# A helical minibinder against a Bilophila class II aldolase domain protein

The site on this class II aldolase/adducin N-terminal domain-containing protein from Bilophila mixes two kinds of chemistry. Its helices present alanines, leucines and an isoleucine beside acidic and polar side chains, so a binder has to cover nonpolar surface while leaving the polar groups with partners or water. Every structure and outcome here is computed, and none rests on a binding measurement.

Target sequence: MTAEPIDGVVKYQASHTRGDVETSLRTLPAGIRETALDALTLFPELDAARTTLHDAGLIGVYPSGIGYGNVSLRLAGNLFLISGSGTGSSRLLGKQGYSLVRAFDPLENTVASFGPVQASSESMTHGAVYGAANKARCVIHIHSPFLFTSLLAEGFPRTPESVAYGTPALSREVARLITEELSPSEGVFVTAGHNEGVFAYGESIASTLNLILSLNMTKD

Starting binder, 64 residues: GEKEKKALYEKYKAQYDVAKTKAVRVQALRENSGSSEEKTELFIEYAELIREMYNLKKLMKKYS

In silico complex, binder last:
């Protein structure tokens, strides 16, 4: 019997420092700090959007106990706040369920995070969206068999089935989709190689939430 | 029967249209608010309305 490496994750490496997000932001240079702290005032809306998605069944846990779905808010540049790993069972999350992603590197497949909880295992994909969509302020990732199937049937942009989550290839495909098939400000795409996964991004929390929830309703 | 399905569809469509109209009004109030606390409260109301619309669309599809 041999130990099995997680080759499908392609050596995803997350480093995490436990601490308080706001305290960490206050160590940034003044211009960046002010932008990030101002964006953080939107946290109650981000958390409320997550609760809404949880109530809709789009964020949660499978019967296996595996969690799905996560939300993030760009604070400044490539700094973003993201819901934590293992939080899917909680309807009401609060500040203790989020962490700051301070750095990410798609080539090395690494994420550096800071906060009370481990950042989501999907943090690299959120980072790839923010890196390619420079006007995006919010990214929402949900799981829905209904939306996944419907959006694929309708020909929505998608990453290939052969491309698994947590891989550098996914980050490259996300960047390609945003550059070639979507826009720098908002969009929806399906992760065809990540079971039931759908992503939405947009210029505000409200517009991103509306974008993801209105797709299931078809345009009138 | 078929008449009952159509009646349910039209009932849910009417509820959807009401919720959509209210969501537009709430979003406009939110955008014009000068209070951070009021903006958050209006966002919560907005989010609940668009979740209601999401659920109504699923019912409409079920009975379409």
């Amino acid at each position: 019997m041999t130990a099995e490496p997680i080759d499908g994750v392609v050596k995803y490496q997350a480093s995490h420092t436990r601490g308080d997000v706001e305290t960490s932001l206050r160590t940034l240079p003044a211009g960046i700090r002010e932008t990030a702290l101002d964006a953080l005032t939107l946290f109650p809306e981000l958390d409320a959007a997550r609760t809404t998605l949880h109530d809709a069944g789009l964020i949660g846990v499978y019967p296996s106990g595996i969690g799905y779905g996560n939300v993030s808010l760009r604070l400044a540049g490539n700094l973003f706040l993201i819901s934590g790993s293992g939080t899917g069972s909680s309807r009401l999350l609060g500040k203790q369920g989020y962490s700051l992603v301070r750095a990410f590197d798609p080539l090395e497949n690494t994420v550096a995070s800071f906060g009370p909880v481990q950042a989501s295992s999907e943090s690299m994909t959120h980072g790839a969206v923010y890196g390619a969509a420079n006007k995006a302020r919010c990214v929402i990732h949900i799981h829905s068999p209904f939306l996944f199937t419907s959006l694929l049937a309708e020909g929505f942009p998608r990453t290939p089935e052969s491309v698994a989550y947590g891989t550098p290839a996914l980050s490259r495909e996300v960047a390609r989709l945003i550059t070639e098939e979507l826009s720098p400000s908002e969009g929806v795409f399906v992760t065809a190689g990540h079971n039931e996964g759908v992503f939405a991004y947009g210029e505000s929390i409200a517009s991103t939430l509306n974008l993801i929830l209105s797709l299931n309703m078809t345009k009138d | 029967g078929e008449k009952e399905k159509k009646a349910l569809y039209e009932k849910y469509k009417a509820q959807y249209d009401v919720a959509k109209t209210k969501a537009v009004r709430v979003q406009a109030l939110r955008e014009n608010s000068g209070s951070s606390e009021e903006k958050t409260e209006l966002f919560i109301e907005y989010a609940e309305l668009i979740r209601e619309m999401y659920n109504l669309k699923k019912l409409m599809k079920k009975y379409s």

Each variant is made from the running best and compared with it. All swaps are in the binder.

## Early helix 2 and its flank

The model says T40→R greatly weakens the interface. T40, on binder helix 2, only grazes target P44 and E45, and with arginine no reliable complex is predicted. Arginine could in principle pair with E45, but it may be too long for this spot.

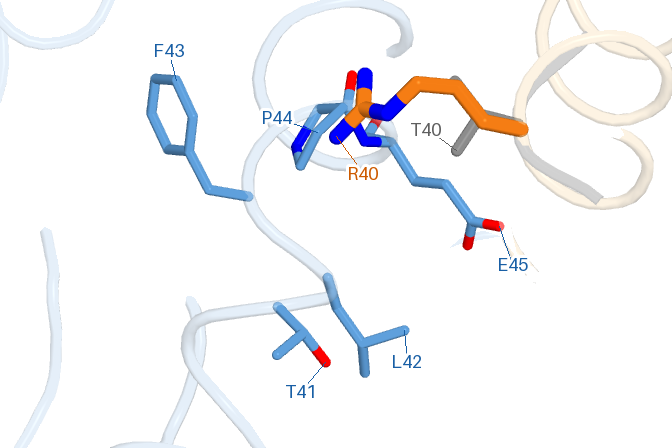
T40→R laid onto the earlier pose near target P44 and E45, with the old side chain gray, the new one orange and target residues blue. Only one of the repeated predictions is pictured each time, with dashes for its possible hydrogen bonds; the text follows the consensus of the predictions, so the two can differ.

The variant combining K39→R and Y46→L is judged far worse than the running best in predicted binding. K39 lightly touches target E45, and Y46 brushes target A206 and N210. The variant keeps the charge, gives up an aromatic ring and has no dependable pose, though this comparison cannot separate the swaps.

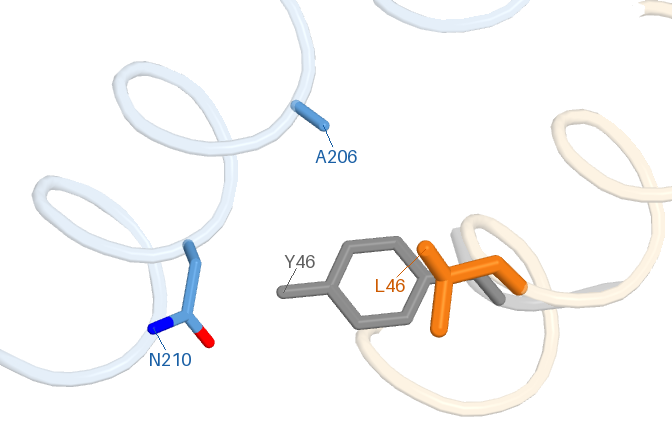
Y46→L beside target A206 and N210.

## The helix 1 edge

If we introduce Q27→N, we see tighter predicted binding, and this variant becomes the running best. Q27 has no steady target contact, while the shorter amide just reaches target A206. Farther along, binder Y54 gains packing against target L147, and binder K58 against target F146. The benefit may therefore come from a small adjustment across the interface.

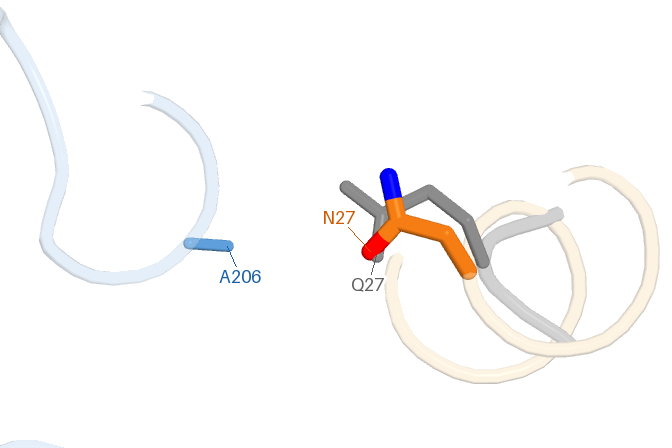
Q27→N beside target A206.

## The middle and ends of helix 2

Following A47→Q, the modelled complex is far less stable. A47 rests against target T52, and the glutamine variant cannot be placed with confidence. The helices probably approach closely enough here to admit a methyl group but exclude a long polar side chain.

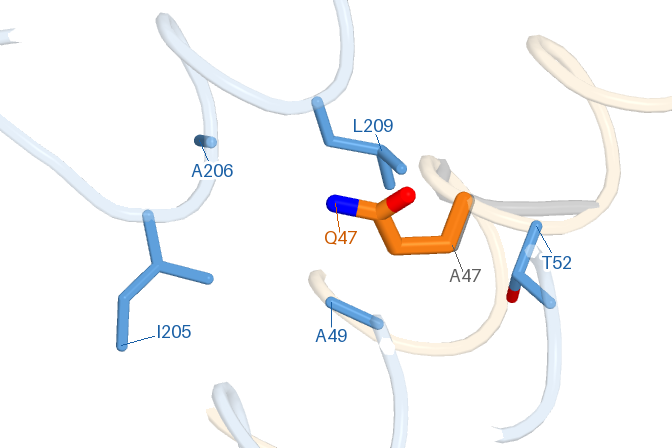
A47→Q laid onto the earlier pose near target A49, T52 and L209.

With K39→Y and S64→W together, the predicted grip on the target loosens sharply. Y39 packs against target E45, which lysine only grazed, and position 64 makes no steady contact before or after. The binder shifts and loses its packing on target L147 and F146. That loss may outweigh both the new contact and the relief of moving binder E48 away from like-charged target D55.

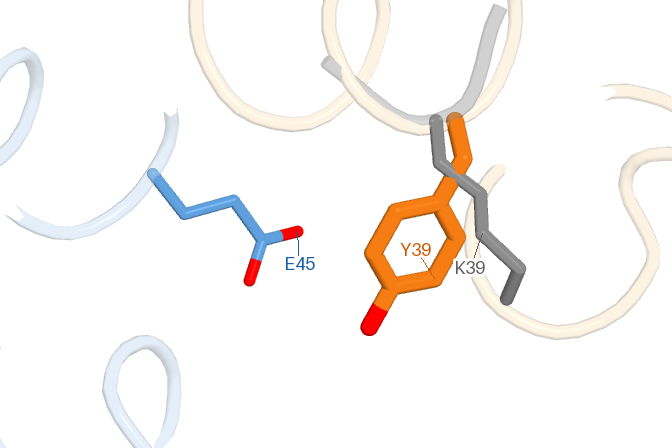
K39→Y beside target E45.

## The aromatic pair on helix 2

With F43→W, predicted binding weakens greatly. Binder F43 lies against target E45, A48, A49, I205 and A206, bridging two helical stretches. Tryptophan yields no trustworthy pose, which suggests that its larger ring system does not fit between them.

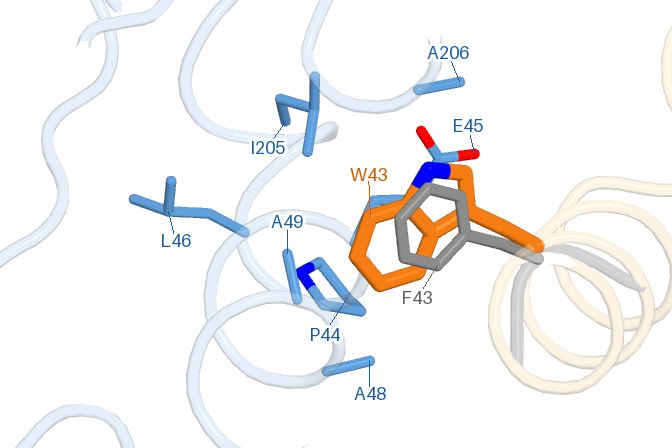
F43→W laid onto the earlier pose among target E45, A48, A49, I205 and A206.

The model says F43→A severely weakens the interface. The ring that bridged the target helices is gone, and no clear binding mode remains. A methyl group presumably leaves most of that space empty.

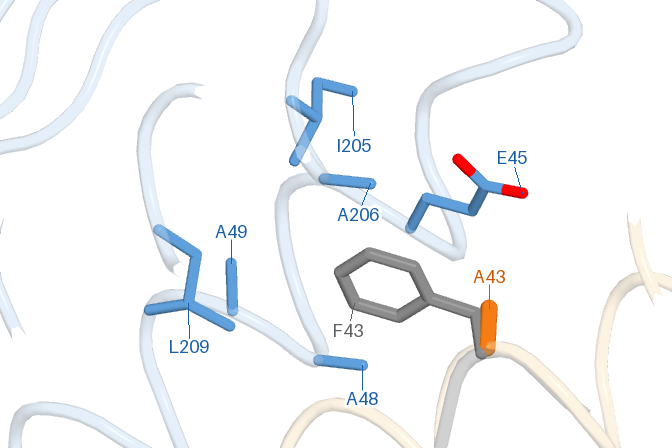
F43→A laid onto the earlier pose near target A48, A49, I205 and A206.

Set against the running best, the F43→R variant is predicted to bind far worse. It has no reliable pose, even with target E45 nearby as a possible partner. Arginine would likely bury its charge against the target alanines and I205, which suit phenylalanine.

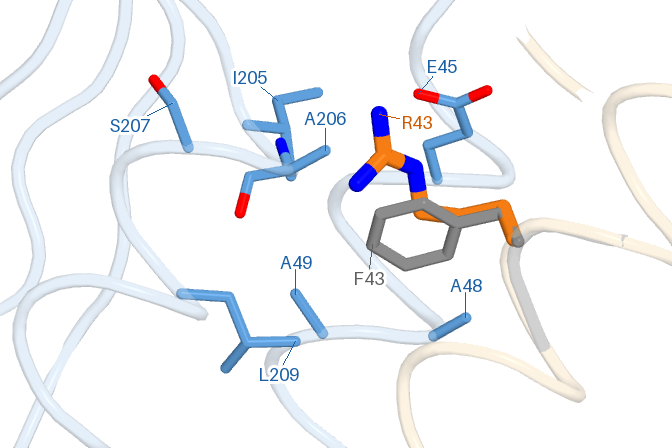
F43→R laid onto the earlier pose near target E45, A49, I205 and A206.

If we introduce Y46→L alone, we see much looser predicted binding. In the running best, Y46 packs against target A206, whereas the leucine variant finds no settled position. This swap is thus damaging without K39→R, perhaps because leucine lacks the ring's reach and flat face.

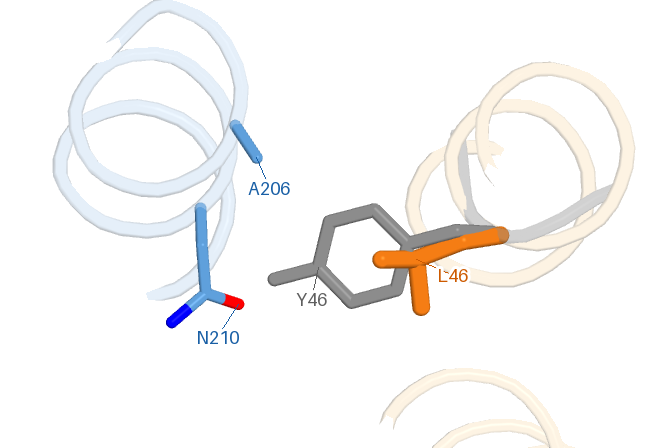
Y46→L as a single swap beside target A206 and N210.

Following Y46→A, the computed complex is far less stable. The side chain that covered target A206 is cut to a methyl, and the docking becomes uncertain. Neither aliphatic replacement stands in for tyrosine, although these variants do not distinguish the value of its ring from that of its hydroxyl.

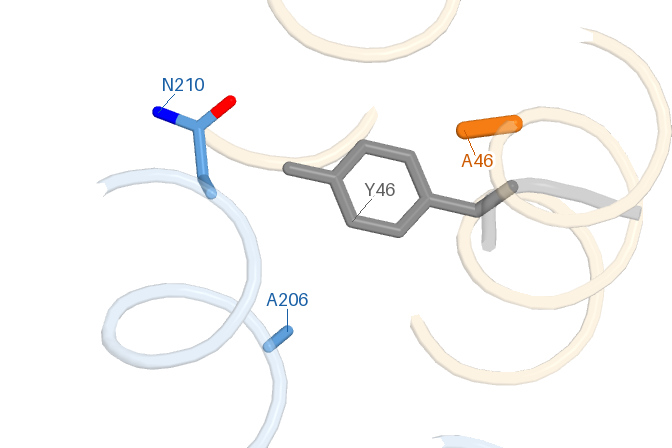
Y46→A beside target A206 and N210.

The modelled grip of the F43→Y variant loosens drastically. Only a hydroxyl is added, yet no convincing pose survives. The ring's surroundings, including target A49 and I205, probably offer that group too little room or no hydrogen-bond partner.

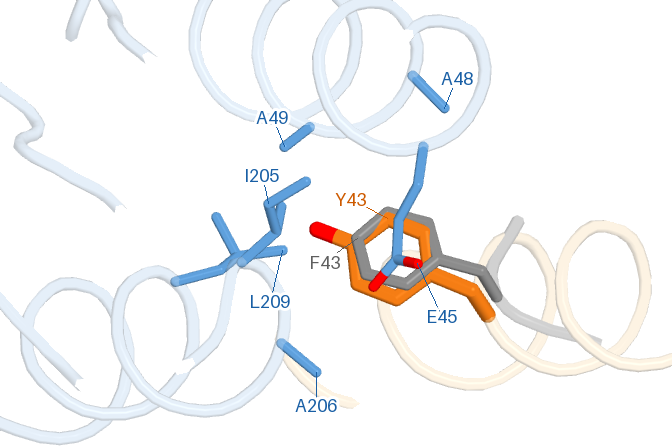
F43→Y among target E45, A48, A49, I205, A206 and L209.

## The later turns of helix 2

With I50→V, predicted binding holds about steady. I50 contacts target N210 and L213, and the shorter valine keeps only L213, while binder Y46 gains a hydrogen bond to the backbone of target A206. These changes may offset each other. The running best keeps isoleucine.

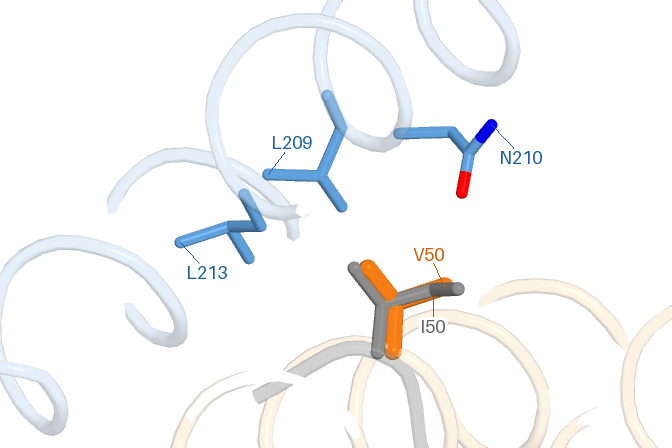
I50→V near target L209, N210 and L213.

The model says N27→Q together with Y54→I strengthens the interface, and both are carried forward. Position 27 returns to its starting glutamine, which now brushes target N210. Y54 lay against target A56, L58, L147 and L213, and the smaller isoleucine retains A56.

The binder also settles differently. Its T40 now packs against and hydrogen-bonds to target E45, and its F43 trades target A48 for L209. Binder A47 eases off target T52, and binder E48 moves away from target D55. The new seating plausibly explains the gain, but neither swap can take sole credit.

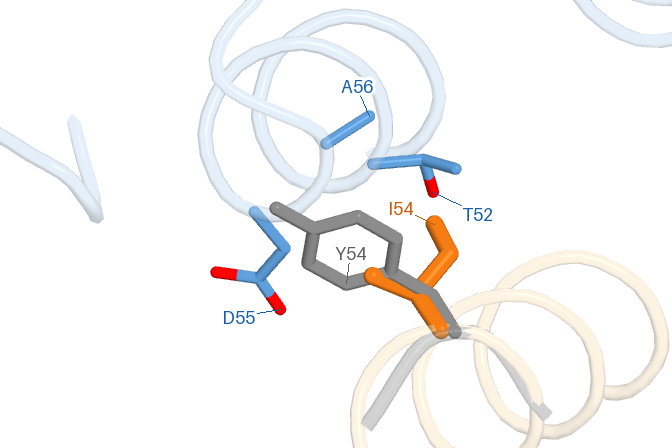
Y54→I near target T52, D55 and A56, with the old binder laid onto the new pose.

## Around target E45

The variant pairing K39→L with F43→Y is judged a far worse binder than the running best in the prediction. K39 only skims target E45, while F43 sits against target E45, A49, I205, A206 and L209. No dependable pose remains. The earlier F43→Y result suggests that tyrosine could account for this, leaving leucine's effect unknown.

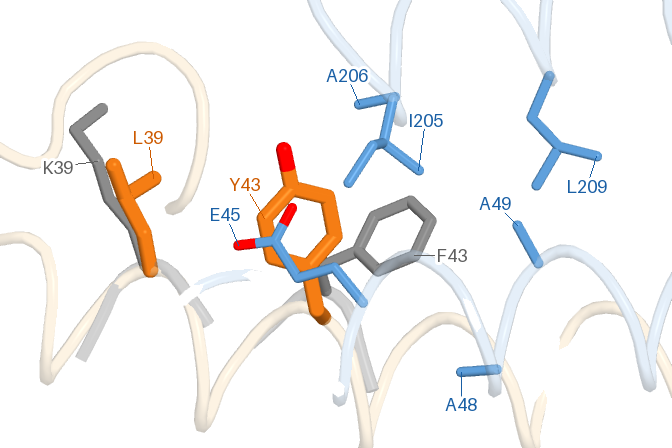
K39→L and F43→Y laid onto the earlier pose near target E45, A49, I205 and L209.

If we introduce T40→N, we can expect much looser binding. T40 both hydrogen-bonds to and packs against target E45, and the asparagine variant cannot be placed reliably. Since asparagine and arginine can both donate hydrogen bonds, threonine's compact, branched shape may be what matters.

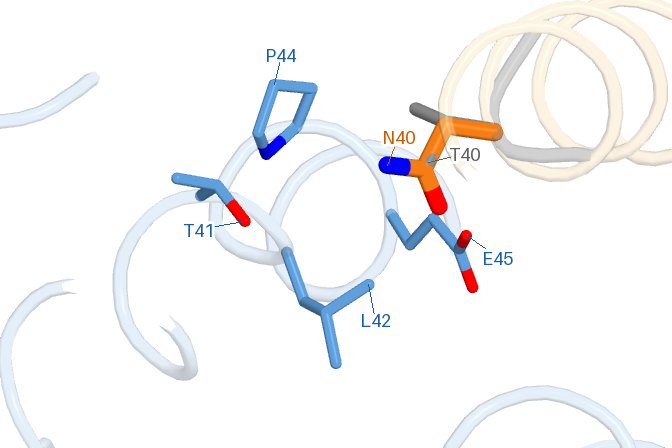
T40→N laid onto the earlier pose near target T41, L42, P44 and E45.

Following R30→Y, the predicted complex is more stable, and this variant becomes the running best. R30, on helix 1, forms a salt bridge with target E45, whereas tyrosine packs against target A206. Covering nonpolar surface may be worth more than an ion pair that competes with water, especially as binder T40 still partners E45.

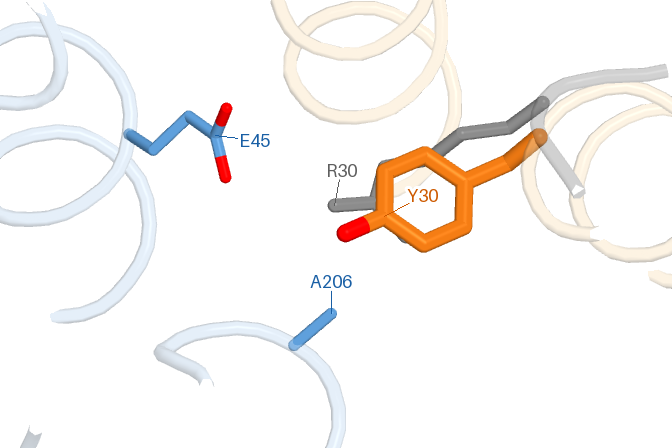
R30→Y with target E45 and A206.

## The central face of helix 2

With A47→T and R51→G together, the computed grip loosens greatly. A47 lightly touches target A48 and T52. R51 lies along target T51, T52 and D55 and hydrogen-bonds to T52 and the A48 backbone, despite the nearby positive charge of target R91. The variant has no clear pose. Glycine removes those side-chain contacts and tends to destabilize helices, while threonine may crowd position 47, so either swap could be responsible.

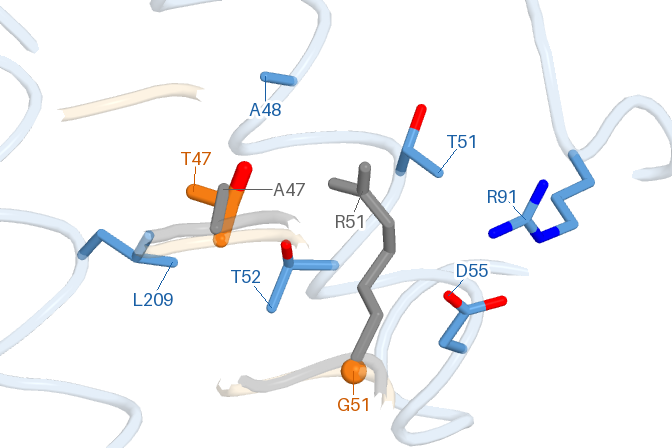
A47→T and R51→G near target A48, T51, T52, D55 and R91.

With F43→M, predicted binding weakens severely. The ring's packing against target E45, A49, I205, A206 and L209 gives way to an uncertain pose. Methionine is nonpolar but flexible, so this position seems to need phenylalanine's flat, rigid shape as well as its hydrophobicity.

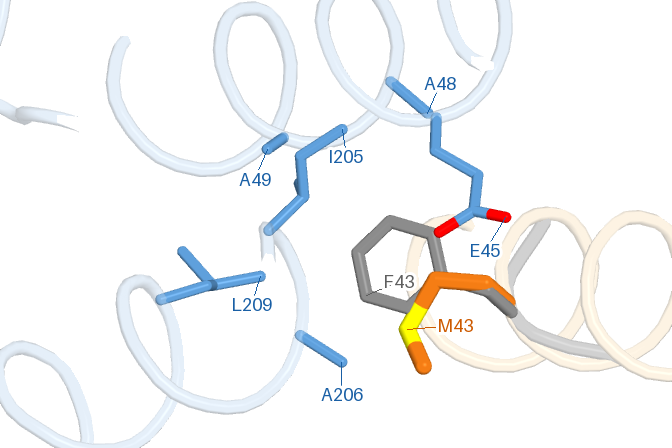
F43→M laid onto the earlier pose among target E45, A49, I205, A206 and L209.

## The whole interface

The best design overall differs from the start by R30→Y and Y54→I. It is predicted to bind far better than the start, and its interface is modelled with confidence.

Final sequence: GEKEKKALYEKYKAQYDVAKTKAVRVQALYENSGSSEEKTELFIEYAELIREMINLKKLMKKYS

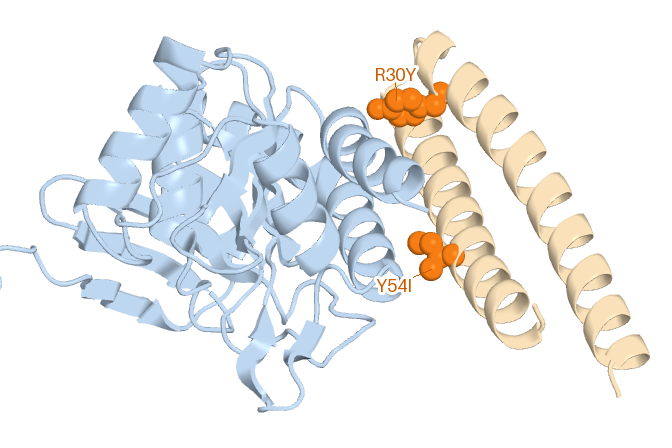
The final complex, with the target pale blue, the binder pale orange and the side chains from R30→Y and Y54→I as orange spheres.

The predictions favor a binder built around phenylalanine at 43, set between target A49 and the I205, A206 and L209 patch. Around it they favor threonine at 40 and tyrosine at 46, hydrogen-bonded to target E45 and N210 respectively, a small alanine at 47, and tyrosine at 30 over target A206.

Farther along helix 2, branched nonpolar side chains suit the surface. Isoleucine or valine serves at 50 against target L213, and isoleucine at 54 meets target D55 and A56. Binder R51 supplies hydrogen bonds to target A48 and T52, though the evidence for positions 51 and 54 comes only from paired swaps.

The predictions argue against larger, smaller, more polar or more flexible replacements at 43, against leucine or alanine at 46, and against longer side chains at 40 or 47.